Scientist: A tryptophan stands out on a largely nonpolar helix of our target, a Cupin 2 conserved barrel domain protein from Bacteroidota.

The target: MAKQNEQIQNKVTGEKITWLKTAANTNGAFLQFKMTLAPGGYLPVKHLHPNQQEQFTVKKGLFKVESGKQERFLKPGDSITIEKGKPHRFWNALPNEETELEVKFTPALNTEVFLEQFFGLSNDDKTKADGTPAFLQLMSMANTYEIYVAGPPLWLQKVMGVVLGGIGRLLGYKKYYKKYSSLS

The starting minibinder: MARLSSKAYEAYQRVKREYPAIRKALEEAGIDPDEAAEELVAATVWFLGDEDEEFEEVLEILKEALGL

Co-folded model of the target and the binder:
Amino acid sequence: MAKQNEQIQNKVTGEKITWLKTAANTNGAFLQFKMTLAPGGYLPVKHLHPNQQEQFTVKKGLFKVESGKQERFLKPGDSITIEKGKPHRFWNALPNEETELEVKFTPALNTEVFLEQFFGLSNDDKTKADGTPAFLQLMSMANTYEIYVAGPPLWLQKVMGVVLGGIGRLLGYKKYYKKYSSLS
Amino acid sequence: MARLSSKAYEAYQRVKREYPAIRKALEEAGIDPDEAAEELVAATVWFLGDEDEEFEEVLEILKEALGL
């Protein structure tokens, strides 16, 4: 489980997360953490959160974010709010320096657990080269954490999560790995 | 089916048991269940493709369980 001031790191993407306020700290009202993006780093998959608002506040560096069809560059002090269900993707716009953000999800849901699982899979070499887990691994997780990819309609992704997630689970893919949420 | 692993055959049986309820839910939501089944297979092909060693097994499970 995520603990305040603990850090996790993704060796594939170079991302670091330091927990500031966990779901437990806020009784589920929000999740807040610092995120450090490696030089030239980016999130490889455009995604959406149908039941959460996500706010980025830039603390250092230059943050590029694509939200819907708009692209914005954000400097320290700037913020952007991604409304529920808006597809988004982001980058560190600096090729040679880190970018630091504060990220806030409202409500928290199980997003901190998802991030621990996602980073854990990458650190165990259980992802594609870009840090994306295998398709059946994603299907096993999507409905539980309420995080989906851009492209397919949401109703289809919910069906995929039930059917393909069920198949994935019987083939050994889990929605939760105990070893990743106790990372120490 | 003779080609499926024990776990894959279990997955097939589970999908076959659960799919009628999914069809009913789709119909109640105004979604054509036959189009949904085709979309599910197409999404599986698109996302799994030949880079996943489980592709053929998963695709076989879906087609057999969905009656395609």

How do they meet?

Colleague: All structures and binding outcomes here are computed, not measured. The binder's three helices lie against the target's Trp155 to Leu170 stretch and nearby Phe135 and Pro152. The binder has 68 residues, so every higher number belongs to the target.

Scientist: The first step puts lysine in place of loop residue Ile31, which touches Trp155; methionine in place of Phe47, against Phe135, Pro152 and Met160; and valine in place of Ala65, which has no lasting contact. Would that hurt binding?

Colleague: Yes, it's predicted to hurt. No reliable binding position emerges, and the swaps' effects can't be separated.

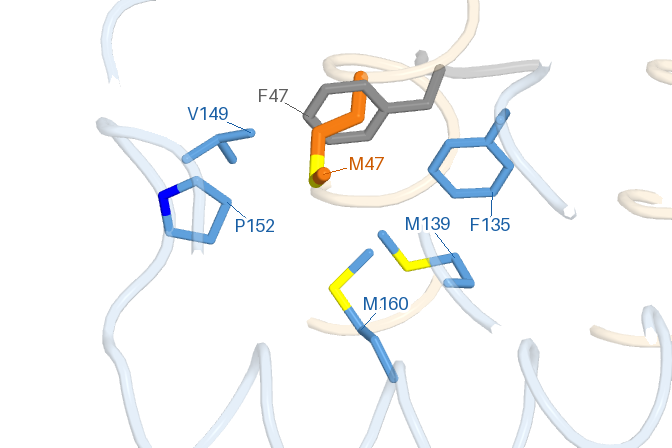
Methionine (orange) in place of Phe47 (gray), with target residues in blue, including Phe135, Pro152 and Met160. These views use one predicted model apiece and draw its polar contacts as dashes; a bond that most other predictions lack is treated as absent in the text.

Scientist: Back on the starting design, does methionine in place of Phe47 alone, on the second helix, leave binding intact?

Colleague: No, it should impair binding badly. The binder's placement becomes uncertain, suggesting that Phe135, Pro152 and Met160 need a broad, rigid ring against them.

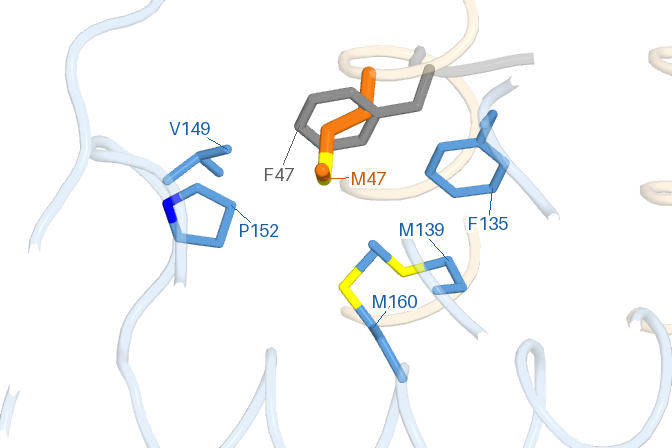
Methionine in place of Phe47, with Phe135, Pro152 and Met160.

Scientist: Suppose we have phenylalanine in place of Ala43, valine in place of Leu48 and leucine in place of Ile61. The originals touch Met160, Phe135 and Ile167, respectively. A poorer binder?

Colleague: Yes, a far poorer one is predicted, with no dependable fit. All three remain nonpolar, so shape may be the trouble.

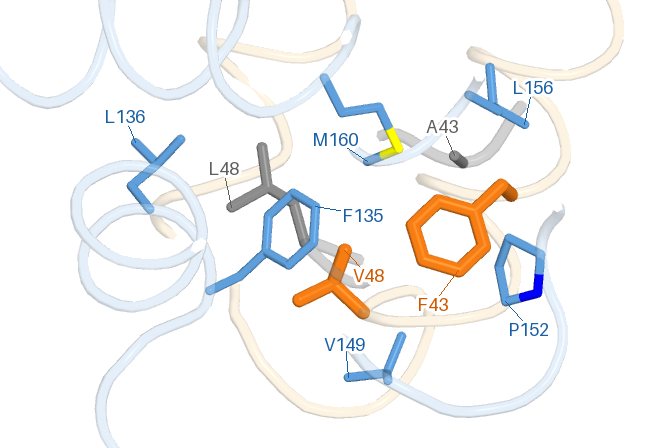
Phenylalanine and valine in place of Ala43 and Leu48, with Phe135 and Met160.

Scientist: Arg14 meets Leu170, Leu26 meets Trp155, and Val58 grazes Ile167 and nearby leucines. Would valine, tryptophan and leucine in their respective places hurt?

Colleague: Yes, they're expected to. The modelled complex is too uncertain to show why.

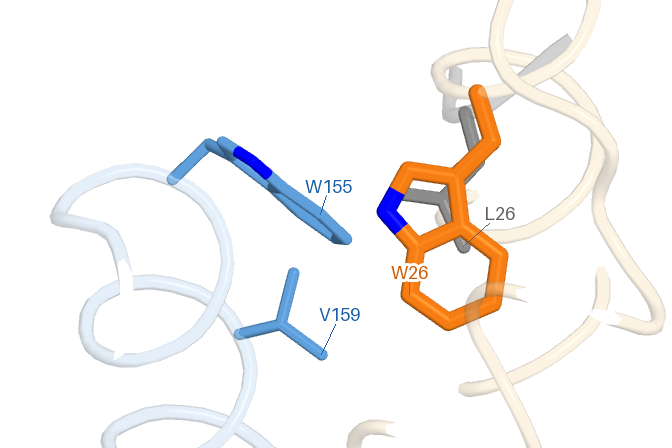
Tryptophan in place of Leu26, with Trp155 and Val159.

Scientist: Does lysine in place of Ala43, facing Met160 from the second helix, leave binding intact?

Colleague: No, predicted binding weakens. Lysine reaches Pro152 as well as Met160, and the binder's Ile22 gains Val159 and Val162. Added contacts don't explain a loss, but burying a charge among nonpolar groups might.

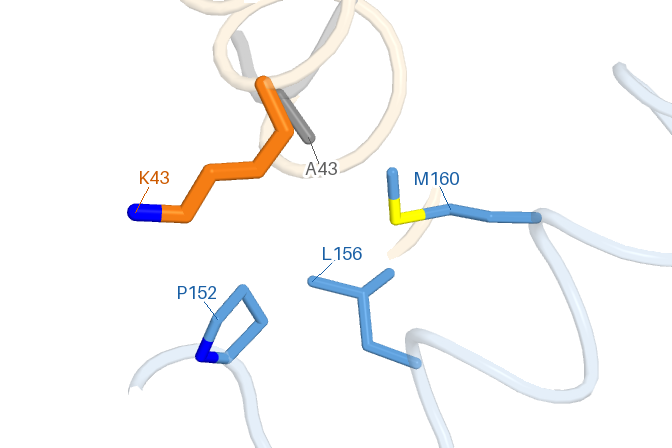
Lysine in place of Ala43, with Pro152, Leu156 and Met160.

Scientist: Suppose we put glutamate in place of Ala11 and methionine in place of Ile61, both against Ile167, plus arginine in place of Leu26, against Trp155. Does binding suffer?

Colleague: Yes, severely, in the prediction, and no clear arrangement emerges. The new charges may suit this oily surface poorly.

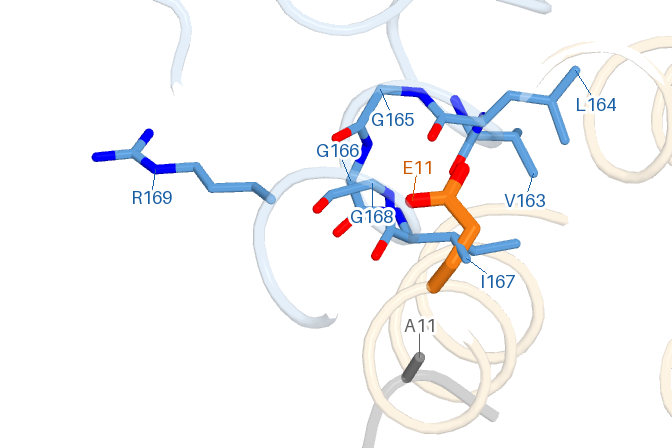
Glutamate in place of Ala11, overlaid on the earlier pose, with Val163 and Ile167.

Scientist: Lys7 brushes Leu170 and Leu171, Ala11 meets Ile167 and Leu170, and Val58 skims the target. Would phenylalanine, tyrosine and methionine in their respective places hurt?

Colleague: Yes, they should hurt greatly. The binder can't be placed reliably; perhaps tyrosine is too bulky for alanine's space.

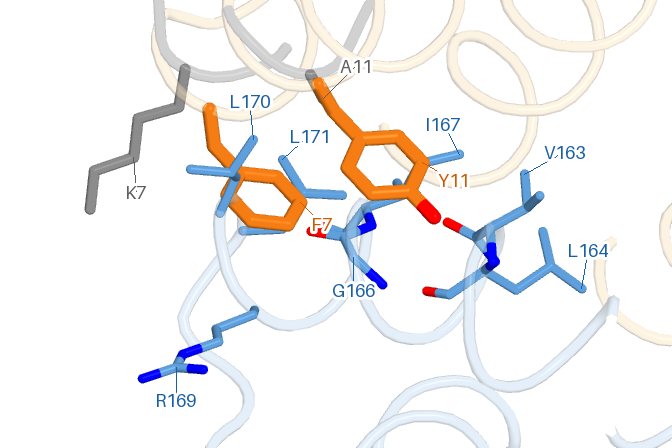
Phenylalanine and tyrosine in place of Lys7 and Ala11, overlaid on the earlier pose, with Ile167 and Leu170.

Scientist: Glu39 touches Leu156, Ala43 touches Met160, and Leu62 touches Leu164 and Ile167. Do proline, leucine and methionine, respectively, preserve binding?

Colleague: No, a large loss is predicted, without a trustworthy complex. Proline lacks a backbone hydrogen bond donor and may disrupt the second helix.

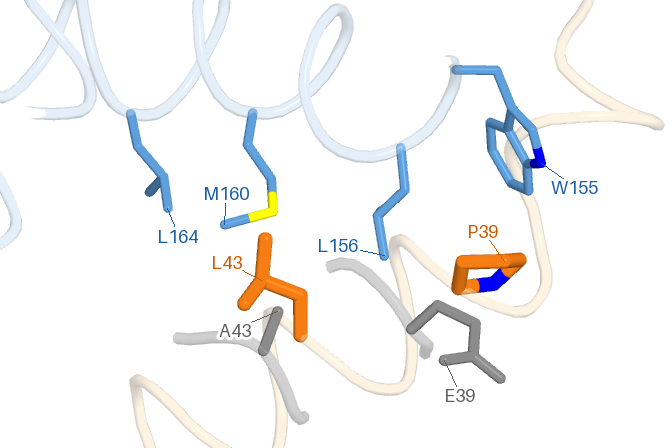
Proline and leucine in place of Glu39 and Ala43, with Leu156 and Met160.

Scientist: Suppose there is phenylalanine in place of Arg14, which meets Leu170 from the first helix. A poorer binder?

Colleague: No, a better one is predicted, and it becomes the best design so far. The ring keeps Leu170 and adds Gly166, whose lack of a side chain probably lets it lie close. Elsewhere, Ile22 gains Val159 and Val162, while Leu40 loses Leu164.

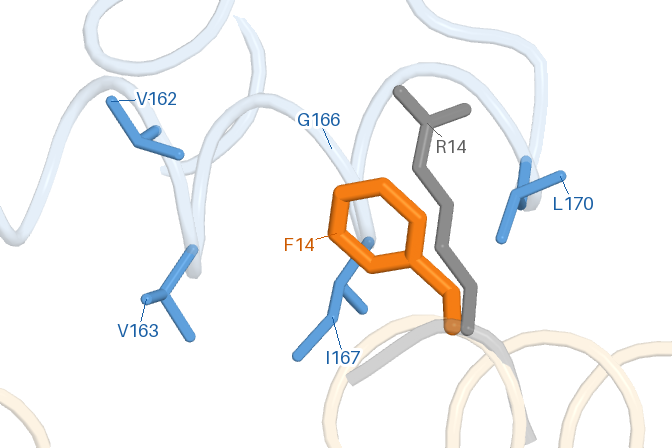
Phenylalanine in place of Arg14, with Gly166 and Leu170.

Scientist: With Phe14 carried forward, Glu39 meets Leu156, Leu40 meets Met160 and Val163, and Ala43 meets Met160. Would aspartate, proline and serine in those three places hurt?

Colleague: Yes, predicted binding drops sharply, and the placement is unclear. All three favor helices less than the originals, so the second helix may loosen.

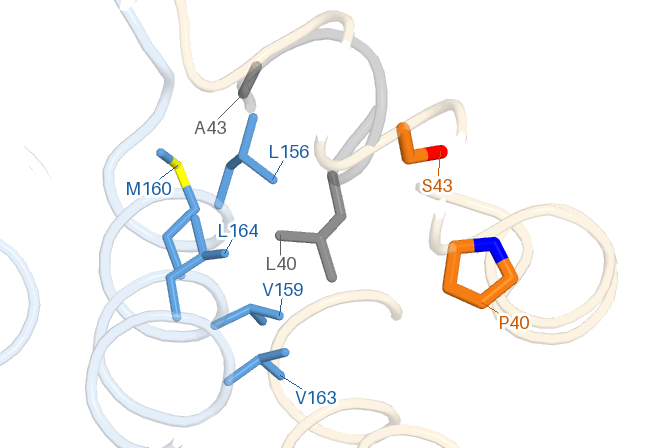
Proline and serine in place of Leu40 and Ala43, overlaid on the earlier pose, with Met160 and Val163.

Scientist: Val15 touches Val163 and Ile167, Ile31 touches Trp155, and Ala43 touches Met160. Do serine, lysine and valine, respectively, leave binding intact?

Colleague: No, they should impair it greatly. No convincing fit appears, possibly because two nonpolar contact residues turn polar.

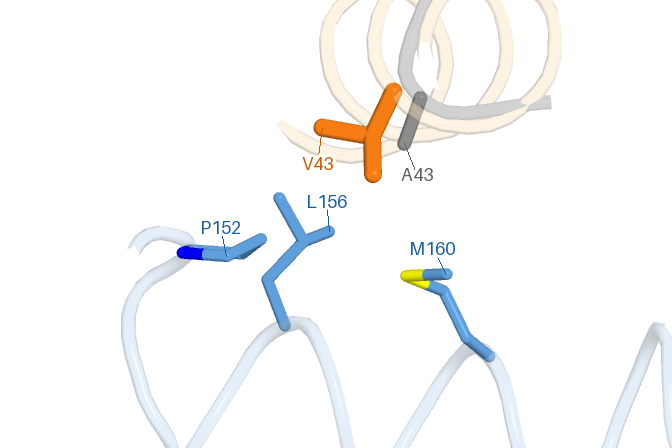
Valine in place of Ala43, with Pro152, Leu156 and Met160.

Scientist: Suppose we put isoleucine in place of Phe47, now against Phe135, Val149, Pro152 and Met160. Is the binder poorer?

Colleague: Yes, it's predicted to be far poorer. Isoleucine keeps only Phe135. Like methionine, it apparently can't cover this patch as the ring does.

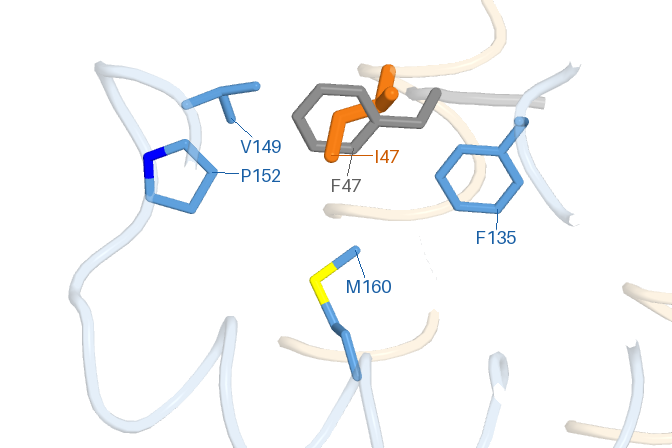
Isoleucine in place of Phe47, with Phe135, Val149, Pro152 and Met160.

Scientist: Would threonine in place of Ile31, on the loop against Trp155, hurt?

Colleague: Yes, it's expected to hurt badly. Threonine only grazes Trp155, and Leu62 loses Leu164. A smaller, more polar side chain probably covers the tryptophan poorly.

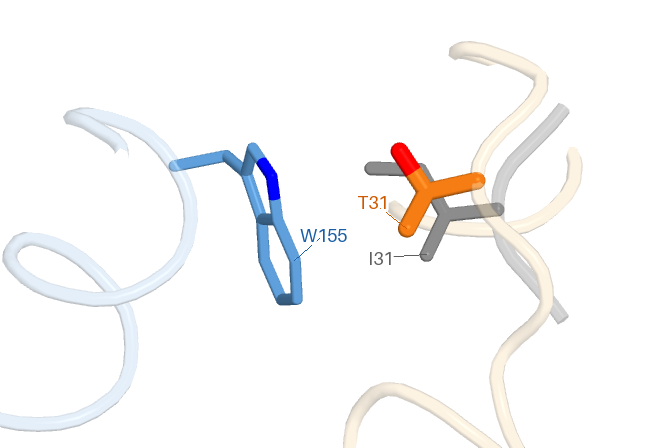
Threonine in place of Ile31, with Trp155.

Scientist: Does glutamate in place of Gln13, a first-helix residue without lasting target contact, leave binding intact?

Colleague: Yes, predicted binding is essentially untouched, probably because glutamate also stays out of the interface. The swap isn't kept.

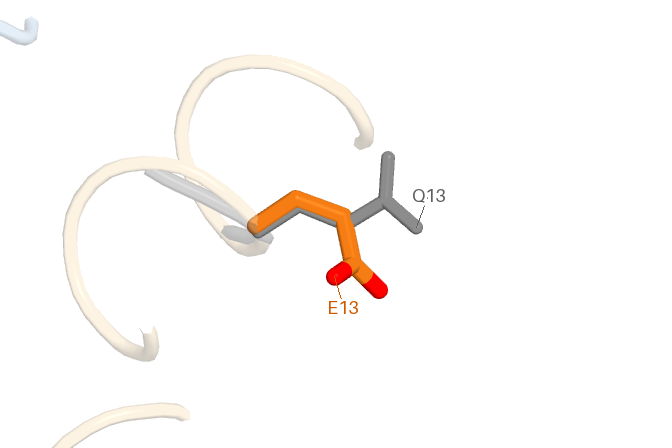
Glutamate in place of Gln13, with no target residue close enough to draw.

Scientist: Glu10 meets Leu170, Ala36 meets Trp155, and Glu39 meets Leu156. Suppose methionine, phenylalanine and lysine take their respective places. A poorer binder?

Colleague: Yes, much poorer in the prediction, with no settled position. Phenylalanine might crowd Trp155, though this step doesn't isolate it.

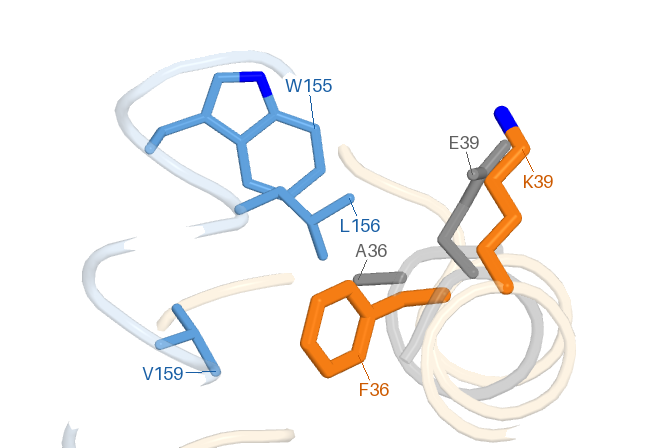
Phenylalanine and lysine in place of Ala36 and Glu39, with Trp155 and Leu156.

Scientist: Ala11 touches Ile167, Ala36 touches Trp155, and Thr44 brushes Leu164. Would tryptophan, valine and tyrosine, respectively, hurt?

Colleague: Yes, a steep loss is expected, and the fit is unreliable. Each swap adds bulk, which may hold the helices off the target.

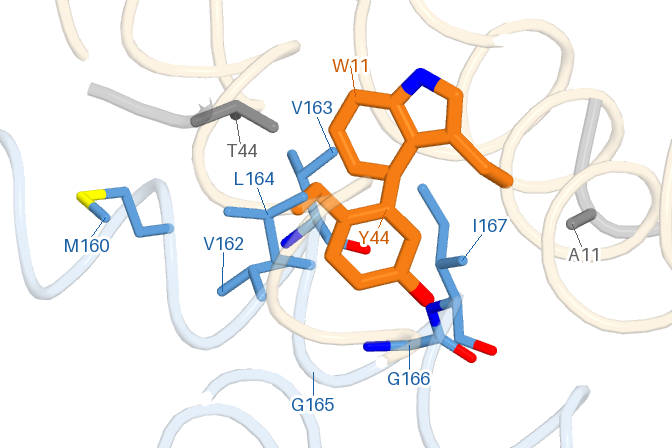
Tryptophan and tyrosine in place of Ala11 and Thr44, overlaid on the earlier pose, with Leu164 and Ile167.

Scientist: Take tryptophan in place of both Glu10, against Leu170, and Tyr19, grazing Val163, plus phenylalanine in place of Leu62, against Leu164 and Ile167. Does binding hold up?

Colleague: No, it should suffer greatly. Larger side chains may disturb the packing, but there is no dependable complex to confirm that.

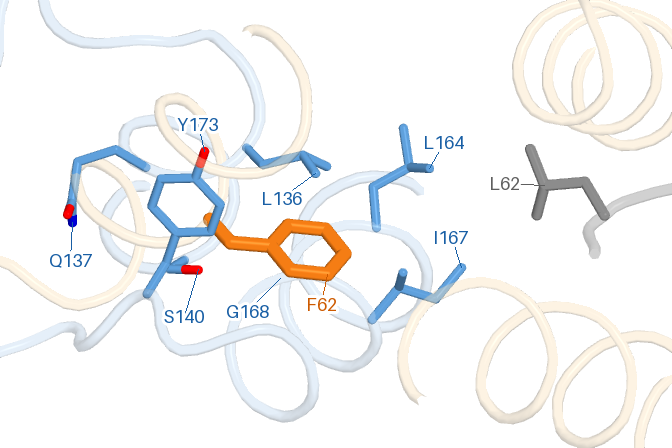
Phenylalanine in place of Leu62, overlaid on the earlier pose, with Leu164 and Ile167.

Scientist: Suppose tryptophan in place of Tyr19 comes instead with glutamine in place of Glu38, which has no lasting contact, and methionine in place of Ala43, against Met160. A poorer binder?

Colleague: No, a far better one is predicted, and all three are kept. Met43 touches Pro152, Leu156 and Met160, Trp19 only brushes Val159, and Gln38 stays out of the interface. Ala11 regains Leu170, and Ile61 regains Ile167. Flexible methionine may offer lysine's reach without its charge, but no swap can take the credit alone.

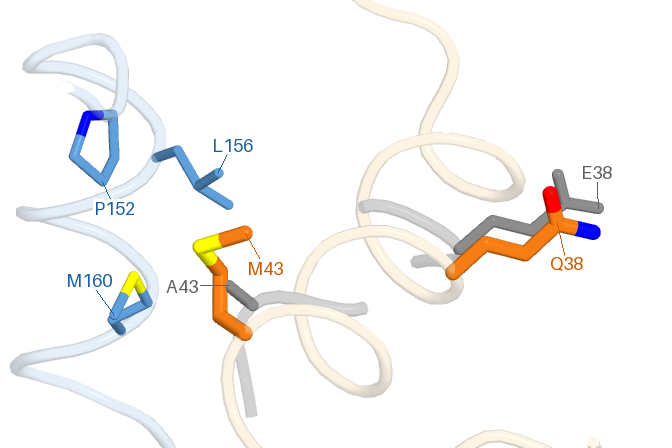
Methionine and glutamine in place of Ala43 and Glu38, with Pro152, Leu156 and Met160.

Scientist: Which design is best overall?

Colleague: The one with Phe14, Trp19, Gln38 and Met43. Its interface is confidently modelled, and it is predicted to bind far better than the start.

Its sequence: MARLSSKAYEAYQFVKREWPAIRKALEEAGIDPDEAAQELVAMTVWFLGDEDEEFEEVLEILKEALGL

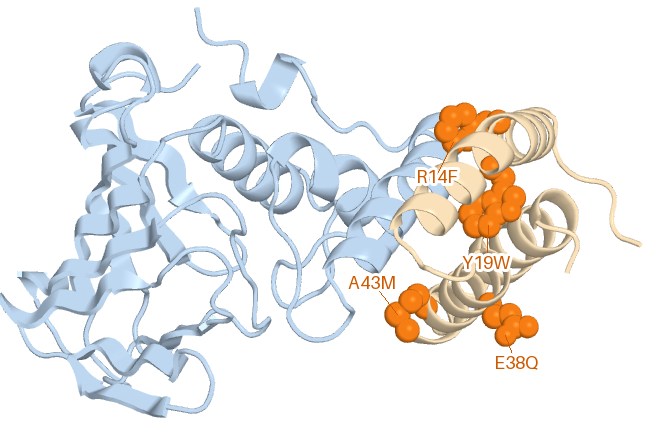
The final complex, with the target pale blue, the binder pale orange and changed side chains as orange spheres.

Scientist: So what does this target want from a binder?

Colleague: The predictions favor closely fitted nonpolar side chains. Single swaps give the clearest evidence: a ring at binder position 47 against Phe135 and Pro152, another at 14 over Gly166 and Leu170, and isoleucine at 31 against Trp155. Methionine appears to suit 43, though other nonpolar residues there occur only in losing combinations.

Around these, Leu26 and Ala36 flank Trp155, Leu48 meets Phe135, and Ala11, Val15, Ile22, Leu40, Val58, Ile61 and Leu62 line the target helix. Glu54 adds a hydrogen bond to Tyr173.

The predictions disfavor losing the ring at 47, a polar residue at 31 and lysine at 43. Less certainly, since those swaps come in groups, they argue against bulk at 11 and 36, new charges facing the nonpolar surface, and proline within the second helix.